Researcher: The target is a PBP domain-containing protein from Acidobacteriota, and the site is a patch of loops and helical residues drawn from two distant parts of its chain.

Target sequence: MDNTVRAFMHRLRHFALLAIFALASSLYVAAKDLAVVVNKANDTKALTTADLAKVLKNVTKKWPNGQDIIIVMKDPNAPAMRVVLQKLFGMTAEQVKSLVSSANQGRPNPAFVIADSDDVALKMIASNAGAVGMVDVYAINSSVNVVKVDGKMPLEPGYLLHGVW

Starting nanobody: QVQLQESGGGLVQPGGSLRLSCAASGFISEGTVLSWVRQAPGEGREWVSAILVKNRFSYYADSVKGRFTIARDNVKNTLYLLMDSLKSDDTAVYYCARRDPIPNTDDDIYIWGQGTQVTVSS

The two are predicted to dock like this:
Amino acid sequence: MDNTVRAFMHRLRHFALLAIFALASSLYVAAKDLAVVVNKANDTKALTTADLAKVLKNVTKKWPNGQDIIIVMKDPNAPAMRVVLQKLFGMTAEQVKSLVSSANQGRPNPAFVIADSDDVALKMIASNAGAVGMVDVYAINSSVNVVKVDGKMPLEPGYLLHGVW
Amino acid sequence: QVQLQESGGGLVQPGGSLRLSCAASGFISEGTVLSWVRQAPGEGREWVSAILVKNRFSYYADSVKGRFTIARDNVKNTLYLLMDSLKSDDTAVYYCARRDPIPNTDDDIYIWGQGTQVTVSS
Repeated sequence: MDNTVRAFMHRLRHFALLAIFALASSLYVAAKDLAVVVNKANDTKALTTADLAKVLKNVTKKWPNGQDIIIVMKDPNAPAMRVVLQKLFGMTAEQVKSLVSSANQGRPNPAFVIADSDDVALKMIASNAGAVGMVDVYAINSSVNVVKVDGKMPLEPGYLLHGVW
Repeated sequence: QVQLQESGGGLVQPGGSLRLSCAASGFISEGTVLSWVRQAPGEGREWVSAILVKNRFSYYADSVKGRFTIARDNVKNTLYLLMDSLKSDDTAVYYCARRDPIPNTDDDIYIWGQGTQVTVSS
């Protein structure tokens, strides 16, 4: 009995140490950048934080070339959207969902389109001249153009959309 | 200890070409960003080009796009900047820089080389 209890407690302690180590490893995330991307036909090269926020909030409705702006974004509750909500919207996910619903109501073509993944977002942006979205810098390919934010590209020090998700 | 050493700078005529090299020591992870940064006399730093090790996503400053190419030799851990069609405005000290993420934070570690001078003059 006493040796059996000691053996069990030793195994439990060892398993607990392994579980703690495994959990610490699974919580290990590196900071990443979200790229602001537009269709290749869109010649917008840069936006300030303020102008980007107006685009994403559907306050600015058209690009300078007259093309309607279509915002392609992930679900406001998606982990990558946390940095966007904090730094561009200044709104909760629920408030952004309300904005999306209101902006799309009664329109023949929606202002907002929700994409389930970066790959879907890129395909939507590549196929629509007025589309803009944000994707993980790891997902970018040659099908879209990247827009500077406050004069900075993704991966530059001080780039706005840098965080952990 | 990570160290970066640049080479390949020099004097060149307008329209000429140069290849800059940056030898990196130490471990390079998939989250590592390698960059070329230049600083002309009396000016701030300009990020000329960067490459993300994981997927090779790269960018170029508008001033060099189409003329400069960033490339990495994974075997030698060497970063290159191939510079074509050089202009007098390209005159600067060119630095190799490395960004590594600090896990579970928004912060990064930056390591800089000593720089190599590029002078474009007629």

How do they meet?

Modeller: Numbering each chain sequentially, without an antibody scheme, the binder's CDR2 lies against target V137, Y138 and M153 to E156. CDR3 reaches target L27 to D33 and L155 to H162. These structures and binding effects are all predictions, and experiments might show otherwise. Each step is compared with the parent, the best design so far.

Researcher: Binder Y110 rests against target P157. What does Y110K do?

Modeller: Predicted affinity falls, and no reliable pose emerges. An aromatic face probably suits the proline ring better than a flexible, charged chain does.

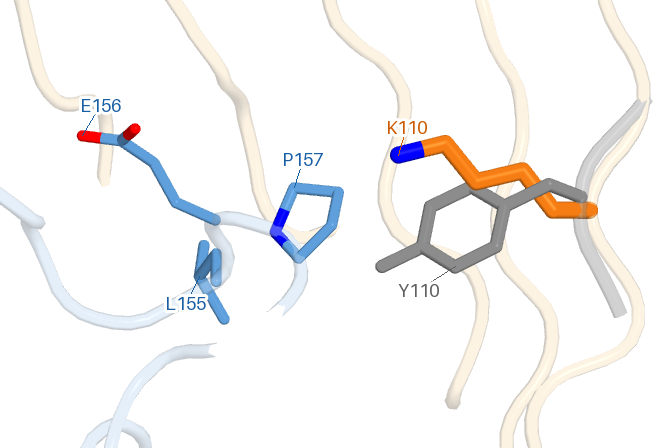
Y110K overlaid on the parent's pose near target L155, E156 and P157, with the old side chain gray, the new one orange and the target blue. Throughout, dashed lines are the polar contacts of just the one model drawn; the text follows the consensus of the predictions, so the two can differ.

Researcher: Binder N104 hydrogen-bonds to the backbone of target L27 and V29. What about N104G?

Modeller: It comes out far behind in the prediction, with no dependable pose. Glycine removes the amide and adds flexibility, which this particular parent seems unable to absorb.

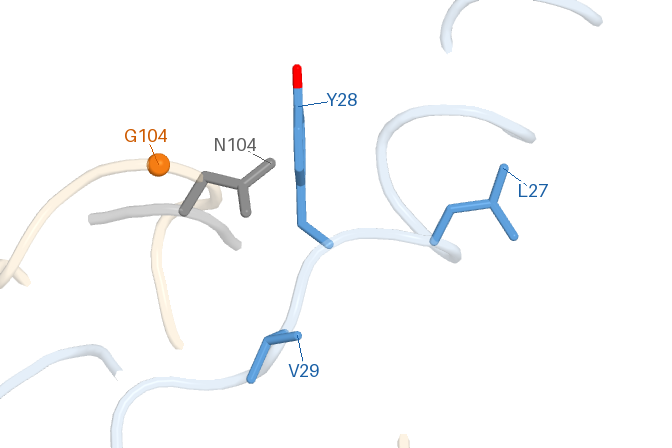
N104G beside target L27, Y28 and V29.

Researcher: Binder R99 forms a salt bridge with target D33, and both touches L155 and bonds to its backbone. And R99N?

Modeller: Predicted affinity falls steeply, leaving the placement uncertain. Asparagine is neutral and probably too short to span those partners.

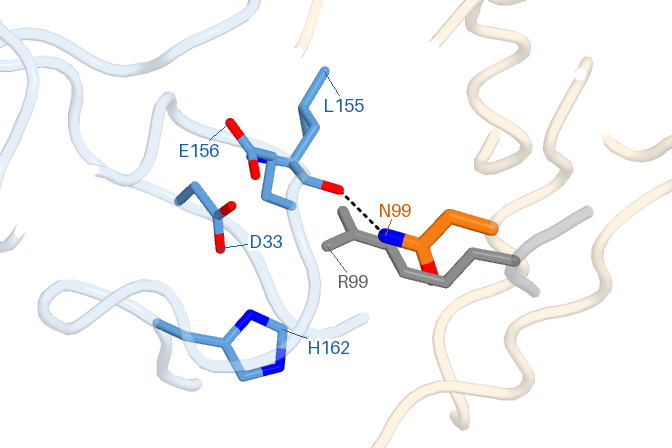
R99N among target D33, L155 and H162.

Researcher: Suppose R99N comes with G31I, where the binder's glycine grazes target Y138?

Modeller: The pair is predicted to bind much worse and has no clear pose. R99N alone could explain that, so we learn only that isoleucine fails to rescue it.

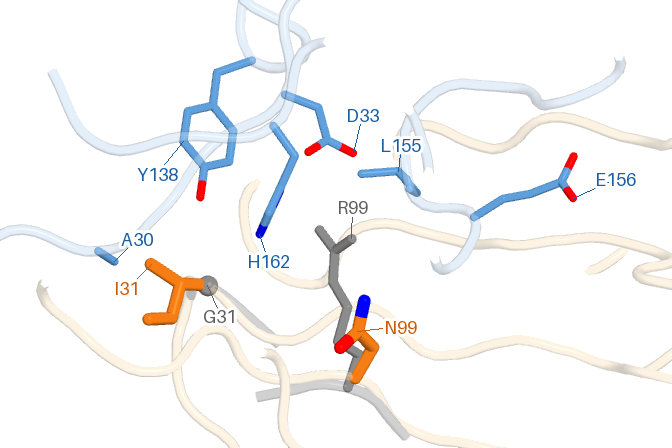
G31I and R99N overlaid on the parent's pose near target D33, Y138 and L155.

Researcher: R99I replaces the same arginine, while D108Q changes a binder residue hydrogen-bonded to target H162. What follows?

Modeller: The modelled interface deteriorates sharply, with no trustworthy pose. Isoleucine cannot make the salt bridge, a plausible cause, though either swap may contribute.

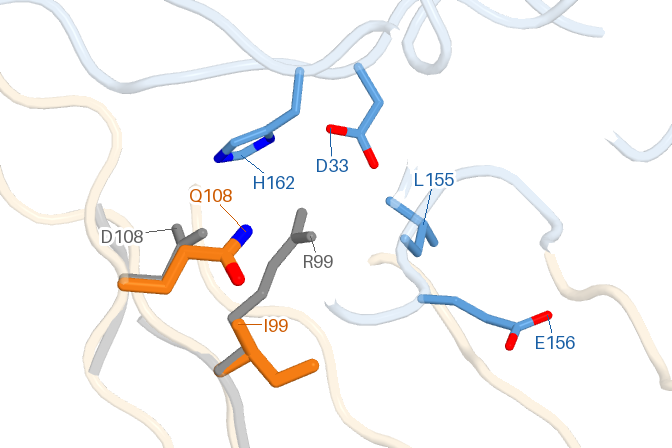
R99I and D108Q overlaid on the parent's pose near target D33 and H162.

Researcher: Binder V33 sits against target L155. How does V33Y fare with N104V, at the asparagine that bonds to the target's backbone?

Modeller: Together they come out behind in the prediction. The pose is unresolved, and either added bulk or the missing amide could be responsible.

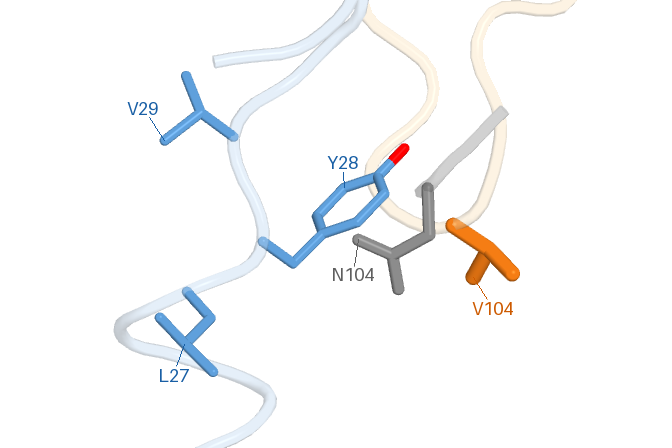
N104V beside target L27, Y28 and V29.

Researcher: And V33Y alone, at that contact with target L155?

Modeller: It too is predicted to bind worse, again without a settled pose. Tyrosine is therefore harmful by itself, perhaps because it crowds a space that fits valine.

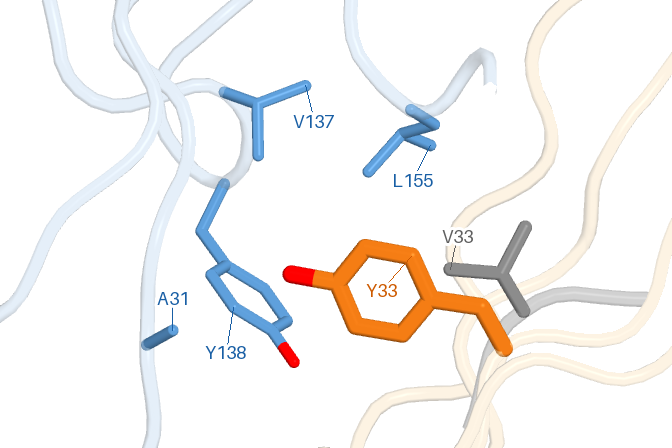
V33Y near target V137, Y138 and L155.

Researcher: Binder Y59 leans on target M153 and E156. What does Y59K change?

Modeller: Predicted affinity holds about level, so the starting design remains the parent. Lysine lies along target V146 and M153, while binder W47 and R99 lose packing against target P157 and L155, respectively. The ring appears replaceable.

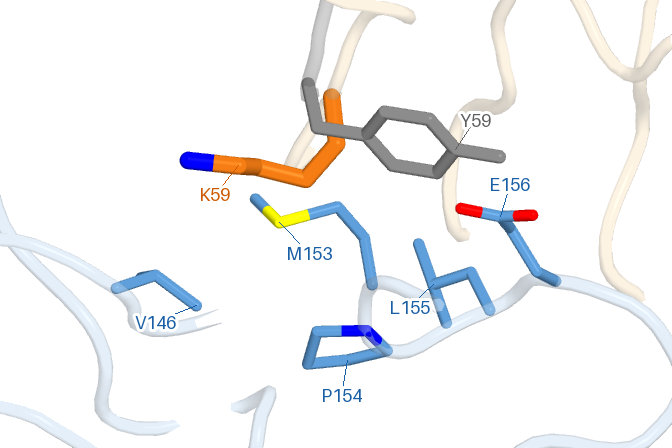
Y59K near target V146, M153 and E156.

Researcher: Binder P101 touches target A30. What if P101Q accompanies N104V, at the backbone-bonding asparagine?

Modeller: Predicted affinity falls a long way, and no firm pose results. Proline may brace CDR3, but its part cannot be separated from the asparagine's.

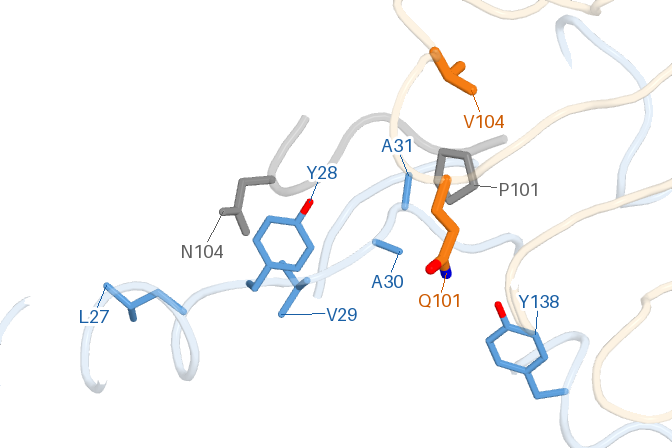
P101Q and N104V overlaid on the parent's pose near target L27, V29 and A30.

Researcher: The backbone of binder D106 hydrogen-bonds to target H162. How about D106E?

Modeller: The modelled interface improves, and this becomes the parent. Glutamate keeps the bond and reaches target G163, while binder F57 picks up target P154. With charge unchanged, the extra length probably helps.

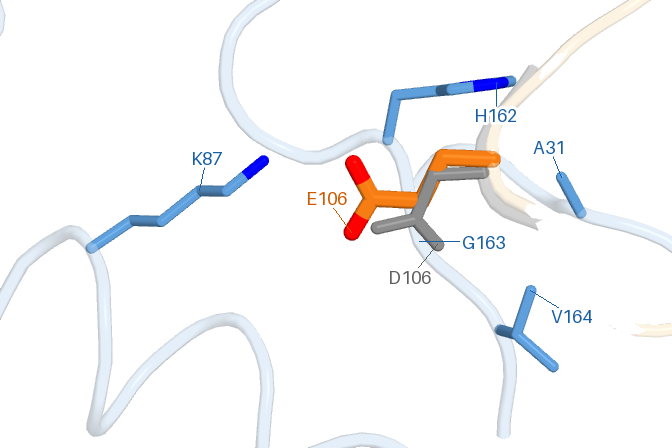
D106E beside target H162, G163 and V164.

Researcher: Binder I51 only brushes target L155, and Y59 now contacts target M153, L155 and E156. What of I51Y with Y59N?

Modeller: They roughly tie with the parent in the prediction and are not kept. Binder Y51 stays marginal, while N59 touches target M153 and bonds to the P154 backbone. Some packing is gained elsewhere, but binder R99 loses its bond to target L155, so the changes may cancel.

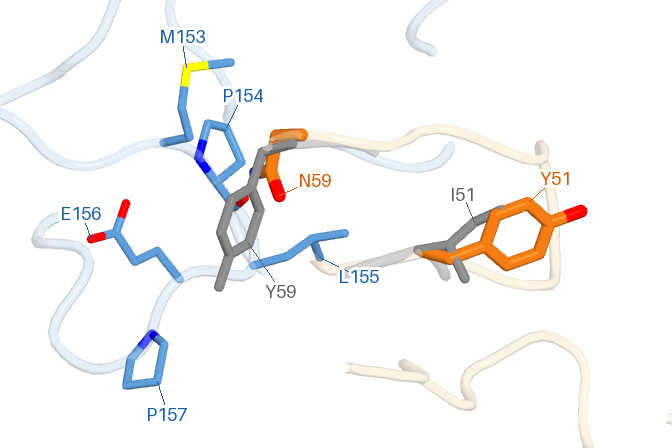
I51Y and Y59N near target M153, P154 and L155.

Researcher: Take P101V with D108S. In this parent the proline meets target A30, and the aspartate hardly reaches target H162.

Modeller: That variant is predicted to bind far worse and cannot be placed reliably. A loosened CDR3 is again plausible, although neither swap is isolated.

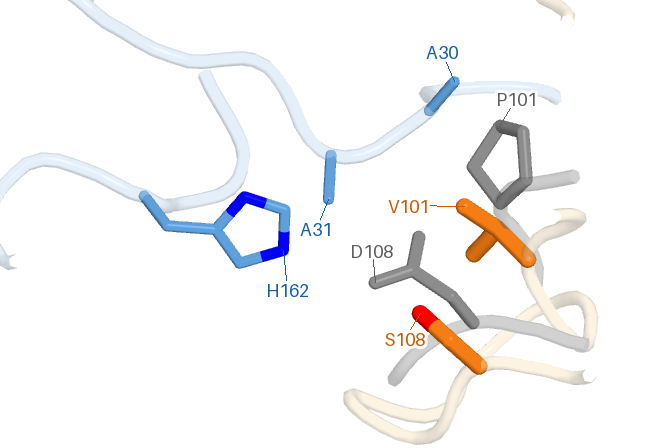
P101V and D108S overlaid on the parent's pose near target A30, A31 and H162.

Researcher: Binder F57 nestles among target V137, I140, V146 and M153 to L155, whereas binder D100 has no lasting contact. What do F57R and D100E do?

Modeller: Predicted affinity rises, and both carry forward. Binder R57 lies against target I140 and bonds to its backbone, while E100 still lacks a steady partner. Nearby contacts rearrange, with binder A50 meeting target L155 and binder Y59 taking over from N55 in bonding to target V137. Arginine suits exposed backbone carbonyls, which may explain the gain, but the credit belongs to the pair.

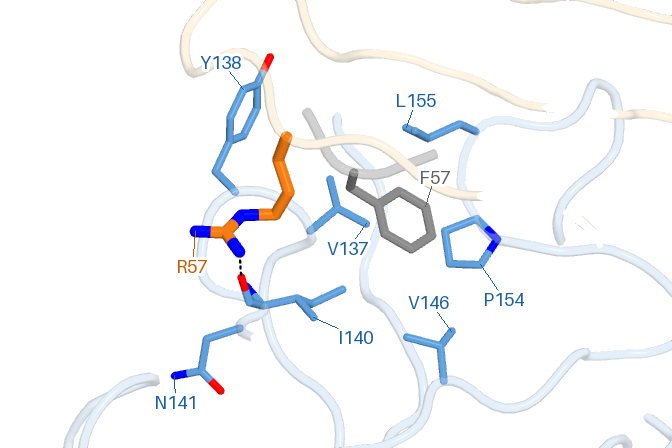
F57R among target V137, I140 and L155.

Researcher: Binder T105 only skims target A31 and V164. And T105A?

Modeller: It comes out far behind in the prediction. Alanine still grazes target V164, and binder W112 gains target P157, so the contacts do not explain the loss. Threonine might support the loop's shape.

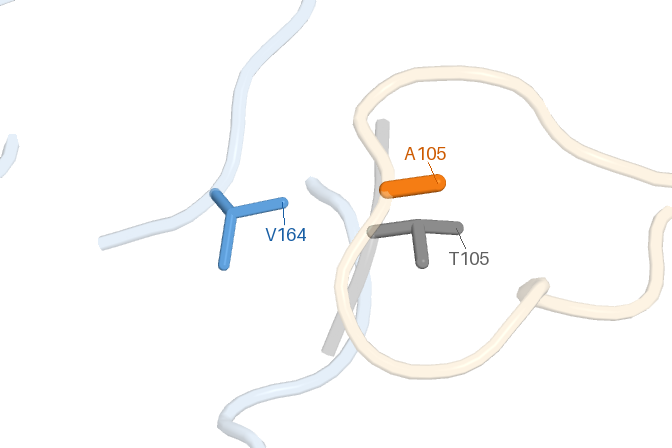
T105A beside target V164.

Researcher: Binder R57 bonds to target I140, and binder D108 to target H162. What happens with R57S and D108A?

Modeller: The modelled interface deteriorates greatly, with no convincing pose. Both side-chain hydrogen bonds are probably lost, though their separate costs are unknown.

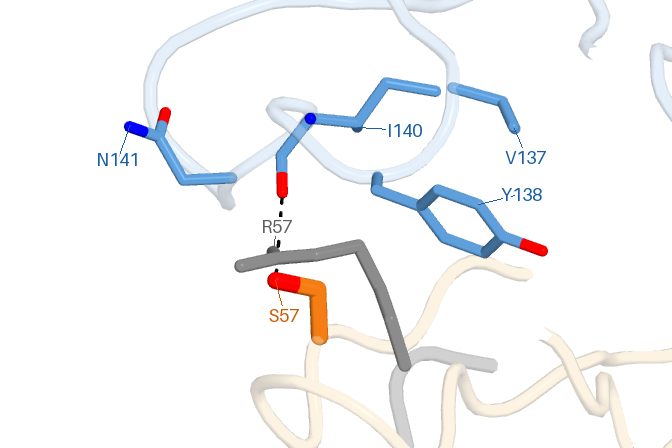
R57S near target V137, I140 and N141.

Researcher: Binder Y59 bonds to target V137 and touches I140 and L155, while binder E106 meets target H162 and G163. How do Y59I and E106L fare?

Modeller: They come out ahead in the prediction and form the new parent. Isoleucine fits against target I140, M153, P154 and L155, and leucine preserves the glutamate's contacts. Binder R57 adds a bond to the backbone of target A139, and binder D62 a salt bridge to target K45. Better nonpolar packing is a likely reason, though neither swap can be credited alone.

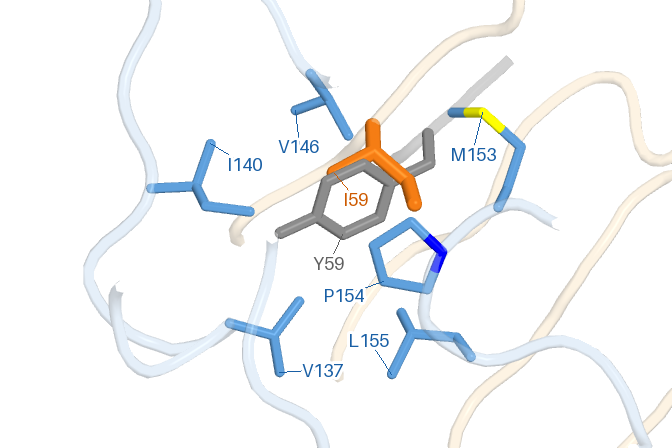
Y59I among target I140, M153, P154 and L155.

Researcher: Binder A50 touches target L155, and binder P101 target A30. What about A50W with P101F?

Modeller: Predicted affinity falls. The rings keep those partners and add target M153 and A31, respectively, and binder R99 gains hydrogen bonds. However, binder L52 loses target V137 and L155, and binder I59 loses target P154. The bulk may push CDR2 out of its close fit.

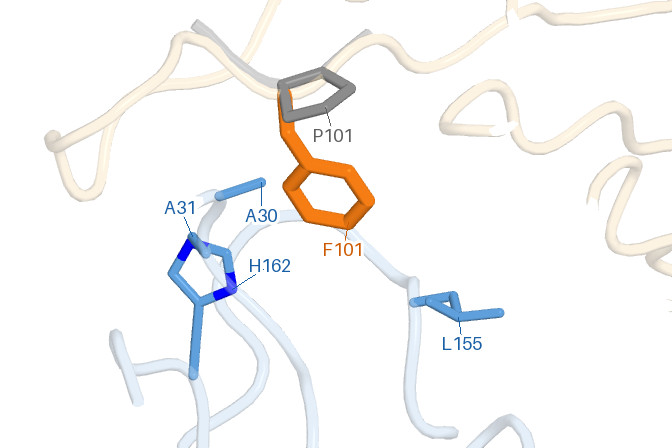
P101F near target A30, A31 and H162.

Researcher: Binder N104 still bonds to target L27 and V29, and also rests on Y28. What does N104G do in this parent?

Modeller: Predicted affinity is essentially unchanged, and the parent stays. Glycine makes only glancing contact with target Y28 and V29. The same swap is very costly in the starting design, so the intervening changes may have made this anchor dispensable.

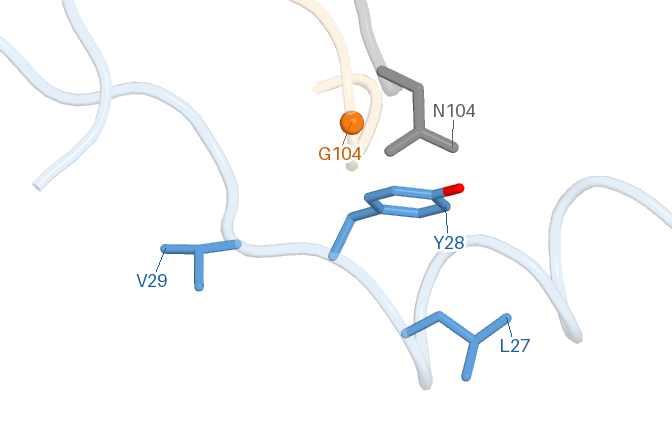
N104G next to target L27, Y28 and V29.

Researcher: Which design is best overall?

Modeller: The one carrying F57R, Y59I, D100E and D106L, which is predicted to bind far better than the start.

Its sequence: QVQLQESGGGLVQPGGSLRLSCAASGFISEGTVLSWVRQAPGEGREWVSAILVKNRRSIYADSVKGRFTIARDNVKNTLYLLMDSLKSDDTAVYYCARREPIPNTLDDIYIWGQGTQVTVSS

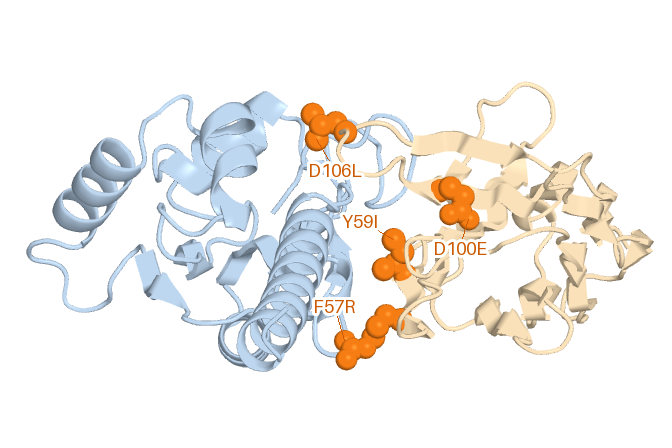
The whole final complex, with the target pale blue, the binder pale orange and side chains that differ from the start as orange spheres.

Researcher: What does this target want from a binder?

Modeller: The predictions favor modest nonpolar side chains around target L155, supplied by binder V33, A50, L52 and I59, and an aromatic at binder 110 against target P157. They favor arginine at binder 99 to pair with target D33. On evidence from paired swaps, they also favor arginine at binder 57 for the backbone of target A139 and I140, and aspartate at binder 108 for target H162. Binder 106 seems to need enough length to reach target G163, with no requirement for charge.

In CDR3, the predictions support keeping T105, despite its sparse contacts, and probably P101, while the value of N104 depends on the rest of the binder. They argue against replacing R99, putting lysine at 110, or introducing large rings at 33 or at 50 and 101 together.